# Design review: a minibinder against a Moraxella Panacea domain protein

The surface covered by the binder was a broad, largely helical stretch of an antitoxin SocA-like Panacea domain-containing protein from Moraxella. Loops rich in aromatic residues lay at one end and a hydrophobic groove bordered by charged side chains at the other.

Target sequence: MSNNMLSATAVANTFISHGAKDGKQFTPMQLLKLTYIAHGWSLAFLDEPLMDDDIEAWKYGPVIPNLYKAIRHYRGNPVTTPIMLLNGEKDNATEDQSKVIEFVYRRYGHLDGISLSALTHQANTPWHEFFNEITWGRKIPDAIIAKHYKEKLEELKKKHGWE

Starting binder, 70 residues: QELDPYGNMTKEERAEQDEDFEEMAKQLGVSGPEDLNDVPVDDNEDLSEETLRIAAEILVKVGLLDPKYL

A model of the two together, with the target as the first chain:
């Protein structure tokens, strides 16, 4: 399989699994933002999209509609059970994809939903560059997302003298 | 159903889901999307040793970092 993209629900389930090991649960807003961030870091680390689900520009930041539909019934409460995968959804992460998700969990998994929403909504983010009254509800191009997270990867390398 | 509903979401369905998202944000104390600009966040915070090791391992494996940094 030359292109092993995951469903967004499978990525979210990986975050739920990590959280469970640490006695932590995630709300729908946290899972939506963490899953989006993982897609961005996959584009940076691996030069590959993590998931094949669309990421859309909504008023409160990037949203993955297929994941939102699956967890919206929790509202602001923690998602307490693994998300049921729909027919055809893919859940076989590669070792590299699993490491990217673990990186995102370790870096961002302590942030609450408001903080994650702000992090992905504010100036100098892919959403902020893309979103306006014409583009709301449209797919955010991977190219814009990749540019941002590749810049962040370069900042991380420079900060730690990794050249 | 034969269709994947993701690509067939109407403007009305998106508006309804956007209202649901707005209500969830209000439960967390955010009155509107502009309030997110005032939330203090830093996407450049110091990373733990474990987190840095994971990043370095990924970068070494994909050829973007010299193994000496592990």
């Amino acid at each position: 399989m030359s292109n092993n993209m995951l469903s967004a629900t499978a990525v979210a389930n990986t975050f739920i699994s990590h959280g469970a090991k640490d006695g932590k649960q995630f709300t729908p807003m946290q899972l939506l933002k963490l899953t989006y961030i993982a897609h961005g870091w996959s584009l940076a680390f691996l030069d590959e999209p993590l998931m094949d689900d669309d990421i859309e520009a909504w008023k409160y930041g990037p949203v993955i509609p297929n994941l939102y539909k699956a967890i919206r019934h929790y509202r602001g409460n923690p998602v307490t059970t693994p998300i049921m995968l729909l027919n055809g959804e893919k859940d076989n992460a590669t070792e590299d994809q699993s490491k990217v998700i673990e990186f995102v969990y370790r870096r961002y998994g302590h942030l609450d939903g408001i903080s994650l929403s702000a992090l992905t909504h504010q100036a100098n983010t892919p959403w902020h560059e893309f979103f306006n009254e014409i583009t709301w509800g449209r797919k955010i191009p991977d190219a814009i997302i990749a540019k941002h997270y590749k810049e962040k990867l370069e900042e991380l390398k420079k900060k730690h003298g990794w050249e | 159903q034969e269709l994947d509903p993701y690509g067939n979401m109407t403007k009305e369905e998106r508006a309804e889901q956007d209202e649901d998202f707005e209500e969830m944000a209000k439960q967390l104390g955010v009155s509107g999307p502009e309030d997110l600009n005032d939330v203090p966040v830093d996407d450049n915070e110091d990373l733990s040793e474990e987190t840095l090791r994971i990043a370095a391992e990924i970068l070494v494996k994909v050829g973007l970092l010299d193994p000496k940094y592990l």

All structures and outcomes here were computed rather than measured, with each effect drawn from a prediction of the interface.

The binder's first helix lay across the target's Trp58, Tyr60 and Tyr68. Its short second helix and the following loop ran past the target's Ala118 and Leu119 toward Arg107, and its third helix occupied the groove lined by the target's Phe45, Phe103 and Trp162. Each trial changed the incumbent, the best design so far, and was compared with it. Changes always refer to binder residues.

## The groove and the first helix

Trial 1 changed Pro5 to Glu, Ala15 to Leu, Gly32 to Val and Leu59 to Tyr, and the result was expected to be a much weaker binder. Leu59, in the third helix, had rested against the target's Phe45, Leu153, Lys157 and Trp162. Tyrosine kept all but Trp162, and its rigid, hydroxyl-bearing ring may have suited the groove poorly. The other positions had little contact before and none that was steady afterward, although replacing a loop proline or glycine can disturb the binder's own shape. No single change could be blamed.

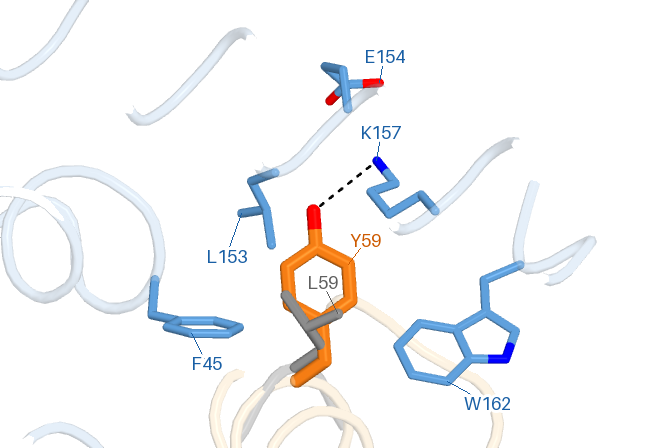
Leu59 to Tyr near the target's Phe45, Leu153, Lys157 and Trp162, with the old side chain in gray, the new one in orange and target residues in blue. Each close-up shows one of several predicted models, with close polar atoms joined by dashes; the discussion ignores those that don't recur across predictions.

Trial 2 combined Arg14 to Ala, Asp20 to Ser, Val41 to Ile and Glu50 to Gln. Expected binding was about the same. The binder gave up salt bridges from Arg14, Asp20 and Glu50 to the target's Glu56, Arg72 and Arg106, respectively, while Ser20 formed a hydrogen bond with the target's Tyr68. In the central loop, Ile41 stayed on the target's Ala118 and Leu119 and exchanged Ser115 for Leu111. The lost bridges may have been worth little, as is common where water competes for the charges.

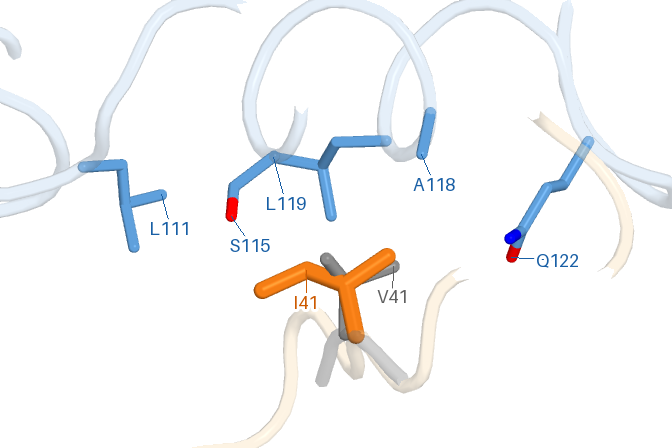
Val41 to Ile beside the target's Leu111, Ser115, Ala118 and Leu119.

In trial 3, Met24 to Ile left the expected strength essentially unchanged. Both side chains reached from the first helix to the target's Met29 and Arg75, so a branched hydrophobic residue apparently served as well as a flexible one.

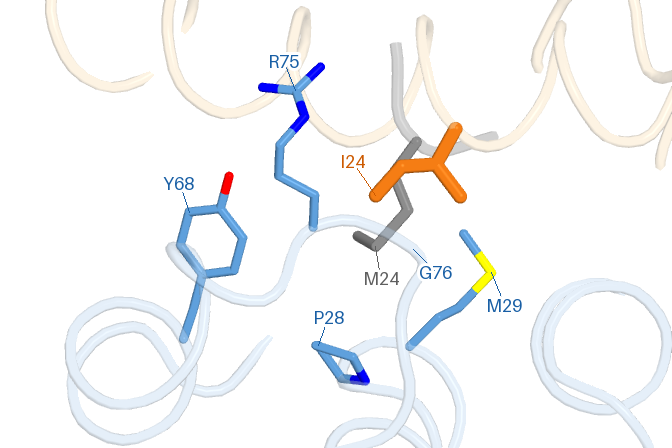
Met24 to Ile near the target's Met29, Tyr68 and Arg75.

## The central loop and its flanking helices

With Leu36 to Met, Val41 to Leu, Asp43 to Asn and Ala55 to Phe, trial 4 was expected to be a weaker binder. Asp43 had tied the loop down through salt bridges to the target's Arg107 and Lys152, a hydrogen bond to Tyr108 and packing against Leu119. Asparagine, similar in shape but uncharged, held no steady contact, making lost charge a plausible cause. It was not isolated, however. Met36 lost the target's Ala118, Leu41 traded Ser115 for Gln122, and Phe55 added Leu153 and Leu156 while bringing much more bulk into the groove.

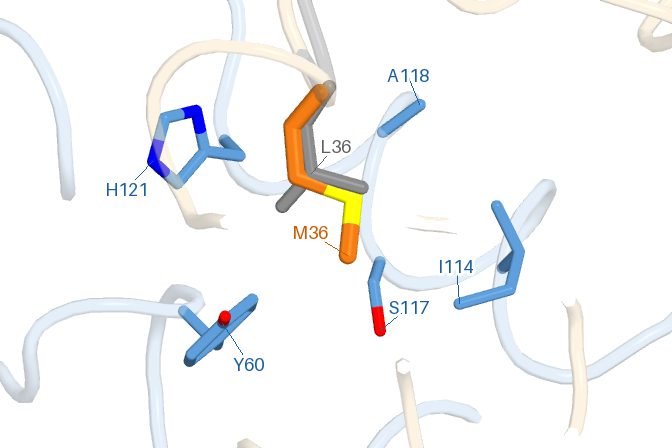
Leu36 to Met among the target's Tyr60, Ser117, Ala118 and His121.

Trial 5 changed Glu45 to Val and was expected to bind about as well as the incumbent. The glutamate's hydrogen bond to the target's His110 disappeared. A backbone hydrogen bond to the target's Lys159 appeared at position 45 as the binder's Asn44 lost its own. Charge seemed dispensable at this point in the loop.

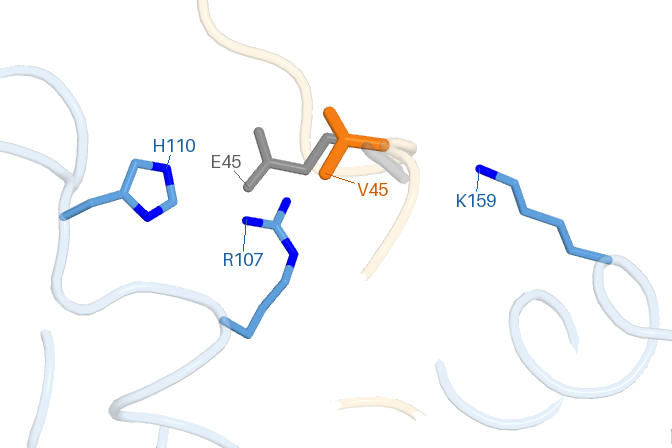
Glu45 to Val with the target's Arg107, His110 and Lys159.

Leu28 to Gln, in trial 6, made no appreciable difference to expected binding. At the end of the first helix, leucine had touched the target's Met29 and Ile114, whereas glutamine hydrogen-bonded to the backbone of the target's Gly76. The polar contact may have compensated for the hydrophobic ones.

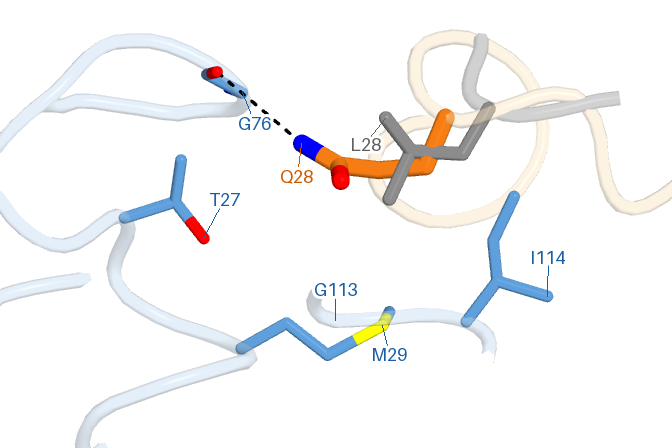
Leu28 to Gln near the target's Met29, Gly76 and Ile114.

## Aromatic surfaces along the interface

Trial 7 brought together Ala25 to Leu, Asn37 to Ala, Leu47 to Phe and Leu52 to Thr, and was expected to be neither a stronger nor a weaker binder. Leu25 added the target's Met29 to its existing contact with Tyr60. In the loop, Phe47 extended beyond the target's Arg107 to Phe103 and Leu156. Thr52 still met the target's His160 and Trp162, and Asn37 had only grazed the surface to begin with. The wider hydrophobic coverage brought no net benefit in this combination.

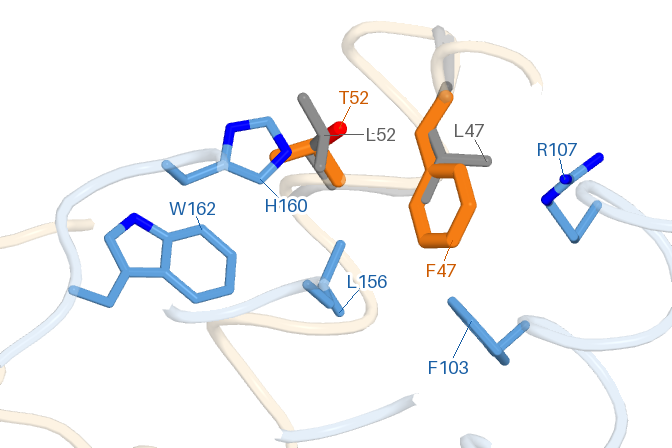
Leu47 to Phe and Leu52 to Thr with the target's Phe103, Arg107, Leu156, His160 and Trp162.

Trial 8 changed Pro5 to Met, Gln27 to Glu, Leu47 to Phe and Ala55 to Ser. Its expected strength was comparable to the incumbent's. Phe47 made the same additional contacts as before, Glu27 paired with the target's Arg75, and position 5 remained off the interface. Ser55 kept the target's Phe45 and Phe103 but lost Trp162, and the binder's Leu36 and Val39 lost backbone hydrogen bonds to the target's Gln122. Gains and losses may have canceled.

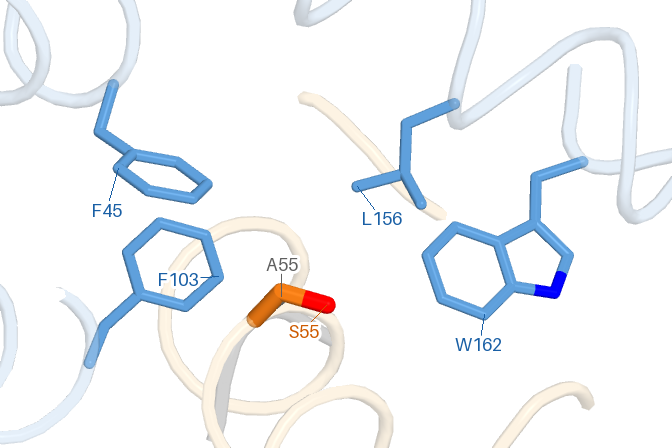
Ala55 to Ser among the target's Phe45, Phe103, Leu156 and Trp162.

After Tyr69 to Leu in trial 9, expected binding stayed level. This residue in the binder's tail lost its hydrogen bond to the backbone of the target's Gly161 but still lay against Trp162, which the binder's Leu70 now also touched. Hydrophobic cover for the tryptophan appeared sufficient without the hydroxyl.

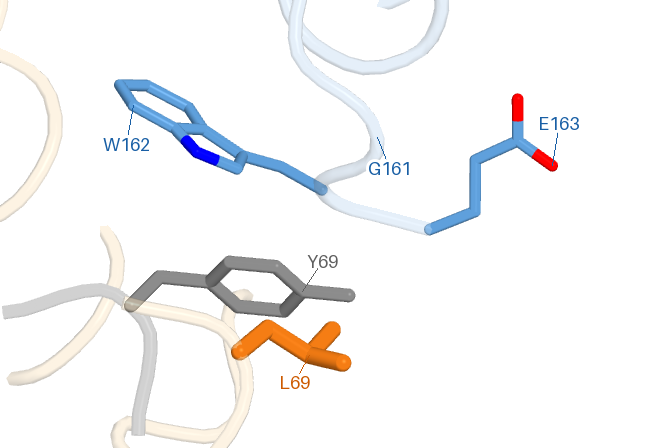
Tyr69 to Leu beside the target's Gly161 and Trp162.

## The first helix and the tryptophan loops

Trial 10 changed Gln17 to Ile, giving a design expected to be a stronger binder. Glutamine had lain against the target's Trp58 and Tyr68, and isoleucine kept both and added Trp136. A compact hydrocarbon side chain probably suited these rings better than an amide, which is costly to remove from water. Other contacts shifted too, with the binder's Met9 reaching the target's Trp136 and its Glu22 leaving the target's Tyr60. The design with Ile17 became the incumbent.

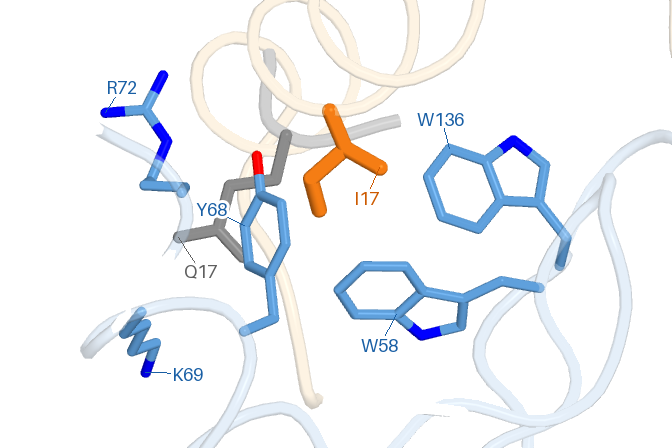
Gln17 to Ile with the target's Trp58, Tyr68 and Trp136.

For trial 11, Ala15 to Lys, the expected strength hardly moved. Neither residue made steady contact with the target, consistent with a position on the first helix that faced solvent. The change was not kept.

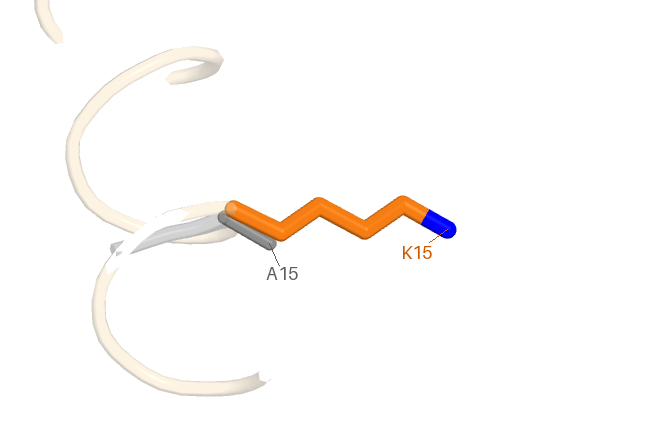
Ala15 to Lys, with no target residue close enough to be drawn.

Trial 12 combined Tyr6 to Phe, Ala15 to Lys, Asp18 to Glu and Phe21 to Ala, and it was expected to be a stronger binder than the incumbent. Phe21 had spread across the target's Met29, Trp58, Tyr60, Val63 and Tyr68, while the small alanine touched Trp136 instead. Glu18 also met that tryptophan, giving up the aspartate's salt bridge to the target's Lys59. Phe6 settled on the target's Ile134 and Thr135, where tyrosine had only brushed Arg138.

Meanwhile the binder's Asp20 and Met24 both gained the target's Trp58, and Met24 gained Val63. This suggested that removing the bulky ring let the helix reseat, with neighbors taking over its surface. Lys15 again touched nothing and had been neutral alone, but the contributions of the other changes could not be separated. All four were carried forward in the new incumbent.

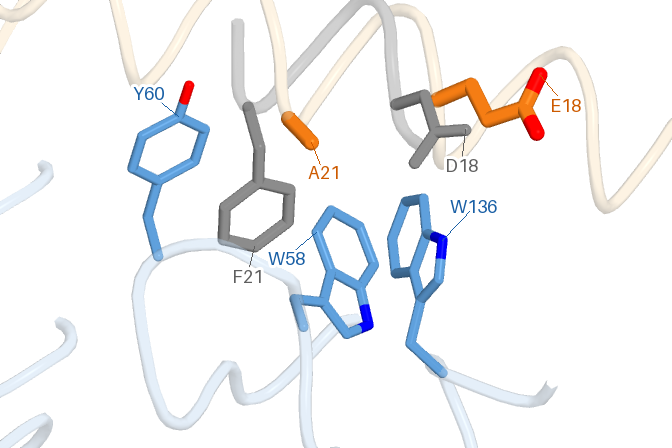
Phe21 to Ala and Asp18 to Glu near the target's Trp58, Tyr60 and Trp136, with the old binder laid onto the new pose.

## Charged borders and neighboring helix faces

In trial 13, Asp46 to Pro was expected to leave binding much as it was. The aspartate's salt bridge to the target's Lys159 gave way to a glancing contact. Either that bridge contributed little or proline's stiffening of the loop offset its loss.

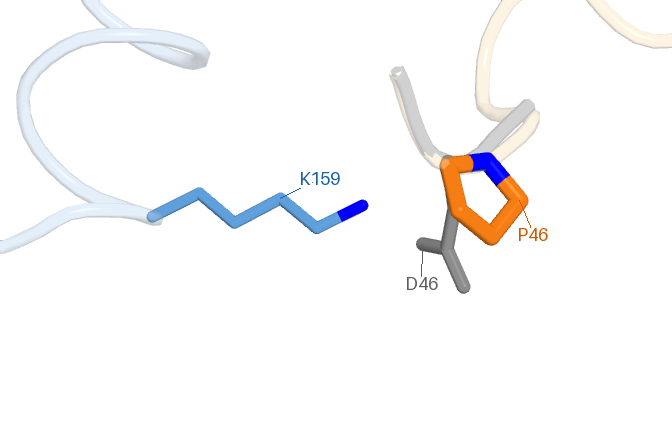
Asp46 to Pro beside the target's Lys159.

A much weaker binder was expected from trial 14, which changed Ala25 to Met, Ser31 to Trp, Glu45 to Ser and Ile54 to Phe. The contacts did not clearly explain so large a drop. Phe54, in the third helix, met the target's Lys99, Glu102 and Phe103 just as isoleucine had. Met25 added the target's Met29, while Trp31 and Ser45 only skimmed the surface. The binder's Ile17 and Arg14 did lose contacts with the target's Trp136, so the added bulk may have unsettled the first helix, but no one change was shown to be responsible.

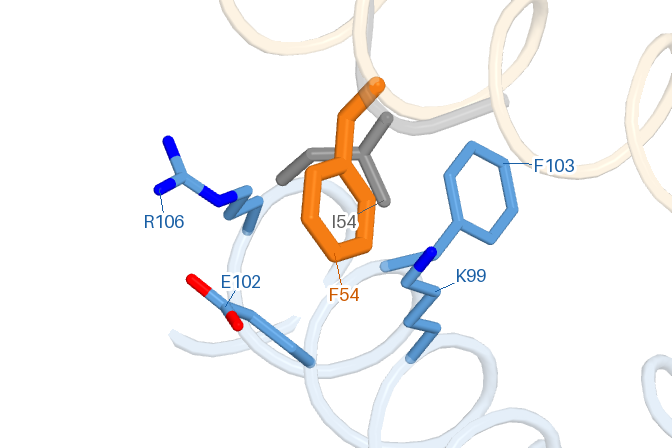
Ile54 to Phe with the target's Lys99, Glu102, Phe103 and Arg106.

Trial 15 changed Asp20 to Lys, Met24 to Leu, Leu52 to Ala and Tyr69 to Phe, with no real shift in expected strength. Lys20 replaced a salt bridge to the target's Arg72 with a like-charge approach, yet still lay along Trp58 and Tyr68. Leu24 preserved the methionine's contacts. Ala52 lost the target's His160 and Phe69 lost the hydrogen bond to Gly161, but both stayed on Trp162. Retained packing seemed to count for more than the lost polar interactions.

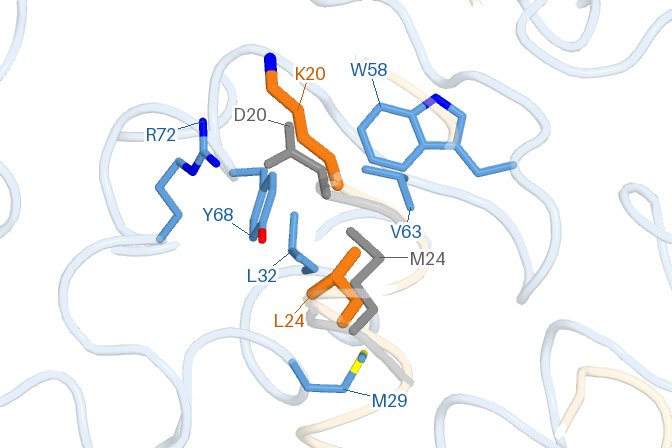
Met24 to Leu and Asp20 to Lys among the target's Met29, Trp58, Val63, Tyr68 and Arg72.

Glu50 to Arg, in trial 16, produced a design expected to bind on a par with the incumbent. Glutamate had paired with the target's Arg106 while sitting near the like-charged Glu102, and arginine reversed those relationships. With both charges on offer, either choice probably mixed attraction with repulsion, which also fitted the tolerance of glutamine in trial 2.

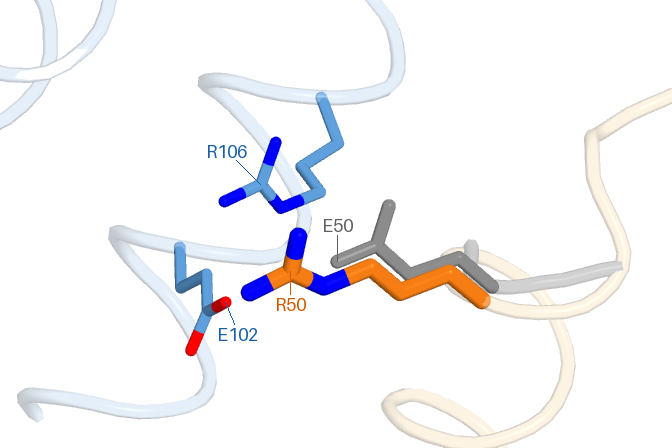
Glu50 to Arg with the target's Glu102 and Arg106.

## The whole interface

The best design was that of trial 12, carrying Gln17 to Ile together with Tyr6 to Phe, Ala15 to Lys, Asp18 to Glu and Phe21 to Ala. It was expected to be a much stronger binder than the starting design, and its interface was predicted with confidence.

Final binder: QELDPFGNMTKEERKEIEEDAEEMAKQLGVSGPEDLNDVPVDDNEDLSEETLRIAAEILVKVGLLDPKYL

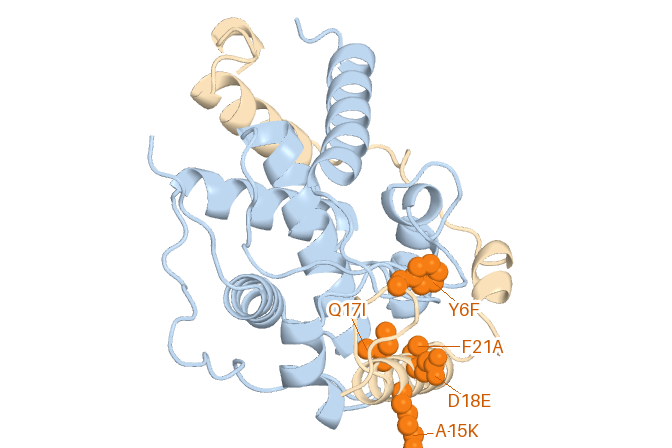
The final complex, with the target in pale blue, the binder in pale orange and side chains that differ from the start as orange spheres.

The predictions favored a close hydrophobic fit between the first helix and the target's Trp58 and Trp136. Isoleucine at binder position 17 had the clearest support. A small residue at 21, glutamate at 18 and phenylalanine at 6 were favored as a group, while methionine or leucine at 24 covered the target's Met29, Trp58 and Val63.

In the central loop, the predictions favored keeping Asp43 between the target's Arg107 and Lys152, with aliphatic residues at binder positions 36, 39 and 41 over the target's Ala118. In the groove, the binder's Thr51, Ile54, Ala55, Ile58 and Leu59 supplied small or aliphatic side chains to the surface formed by the target's Phe45, Phe103 and Trp162, although positions 51 and 58 were never varied.

The changes to avoid, on the same predictions, were neutralizing position 43, placing aromatic rings at 54, 55 or 59, and introducing valine at 32 or tryptophan at 31, though each appeared only alongside other changes. Varying the charges at binder positions 15, 20, 45, 46 and 50 offered little predicted gain.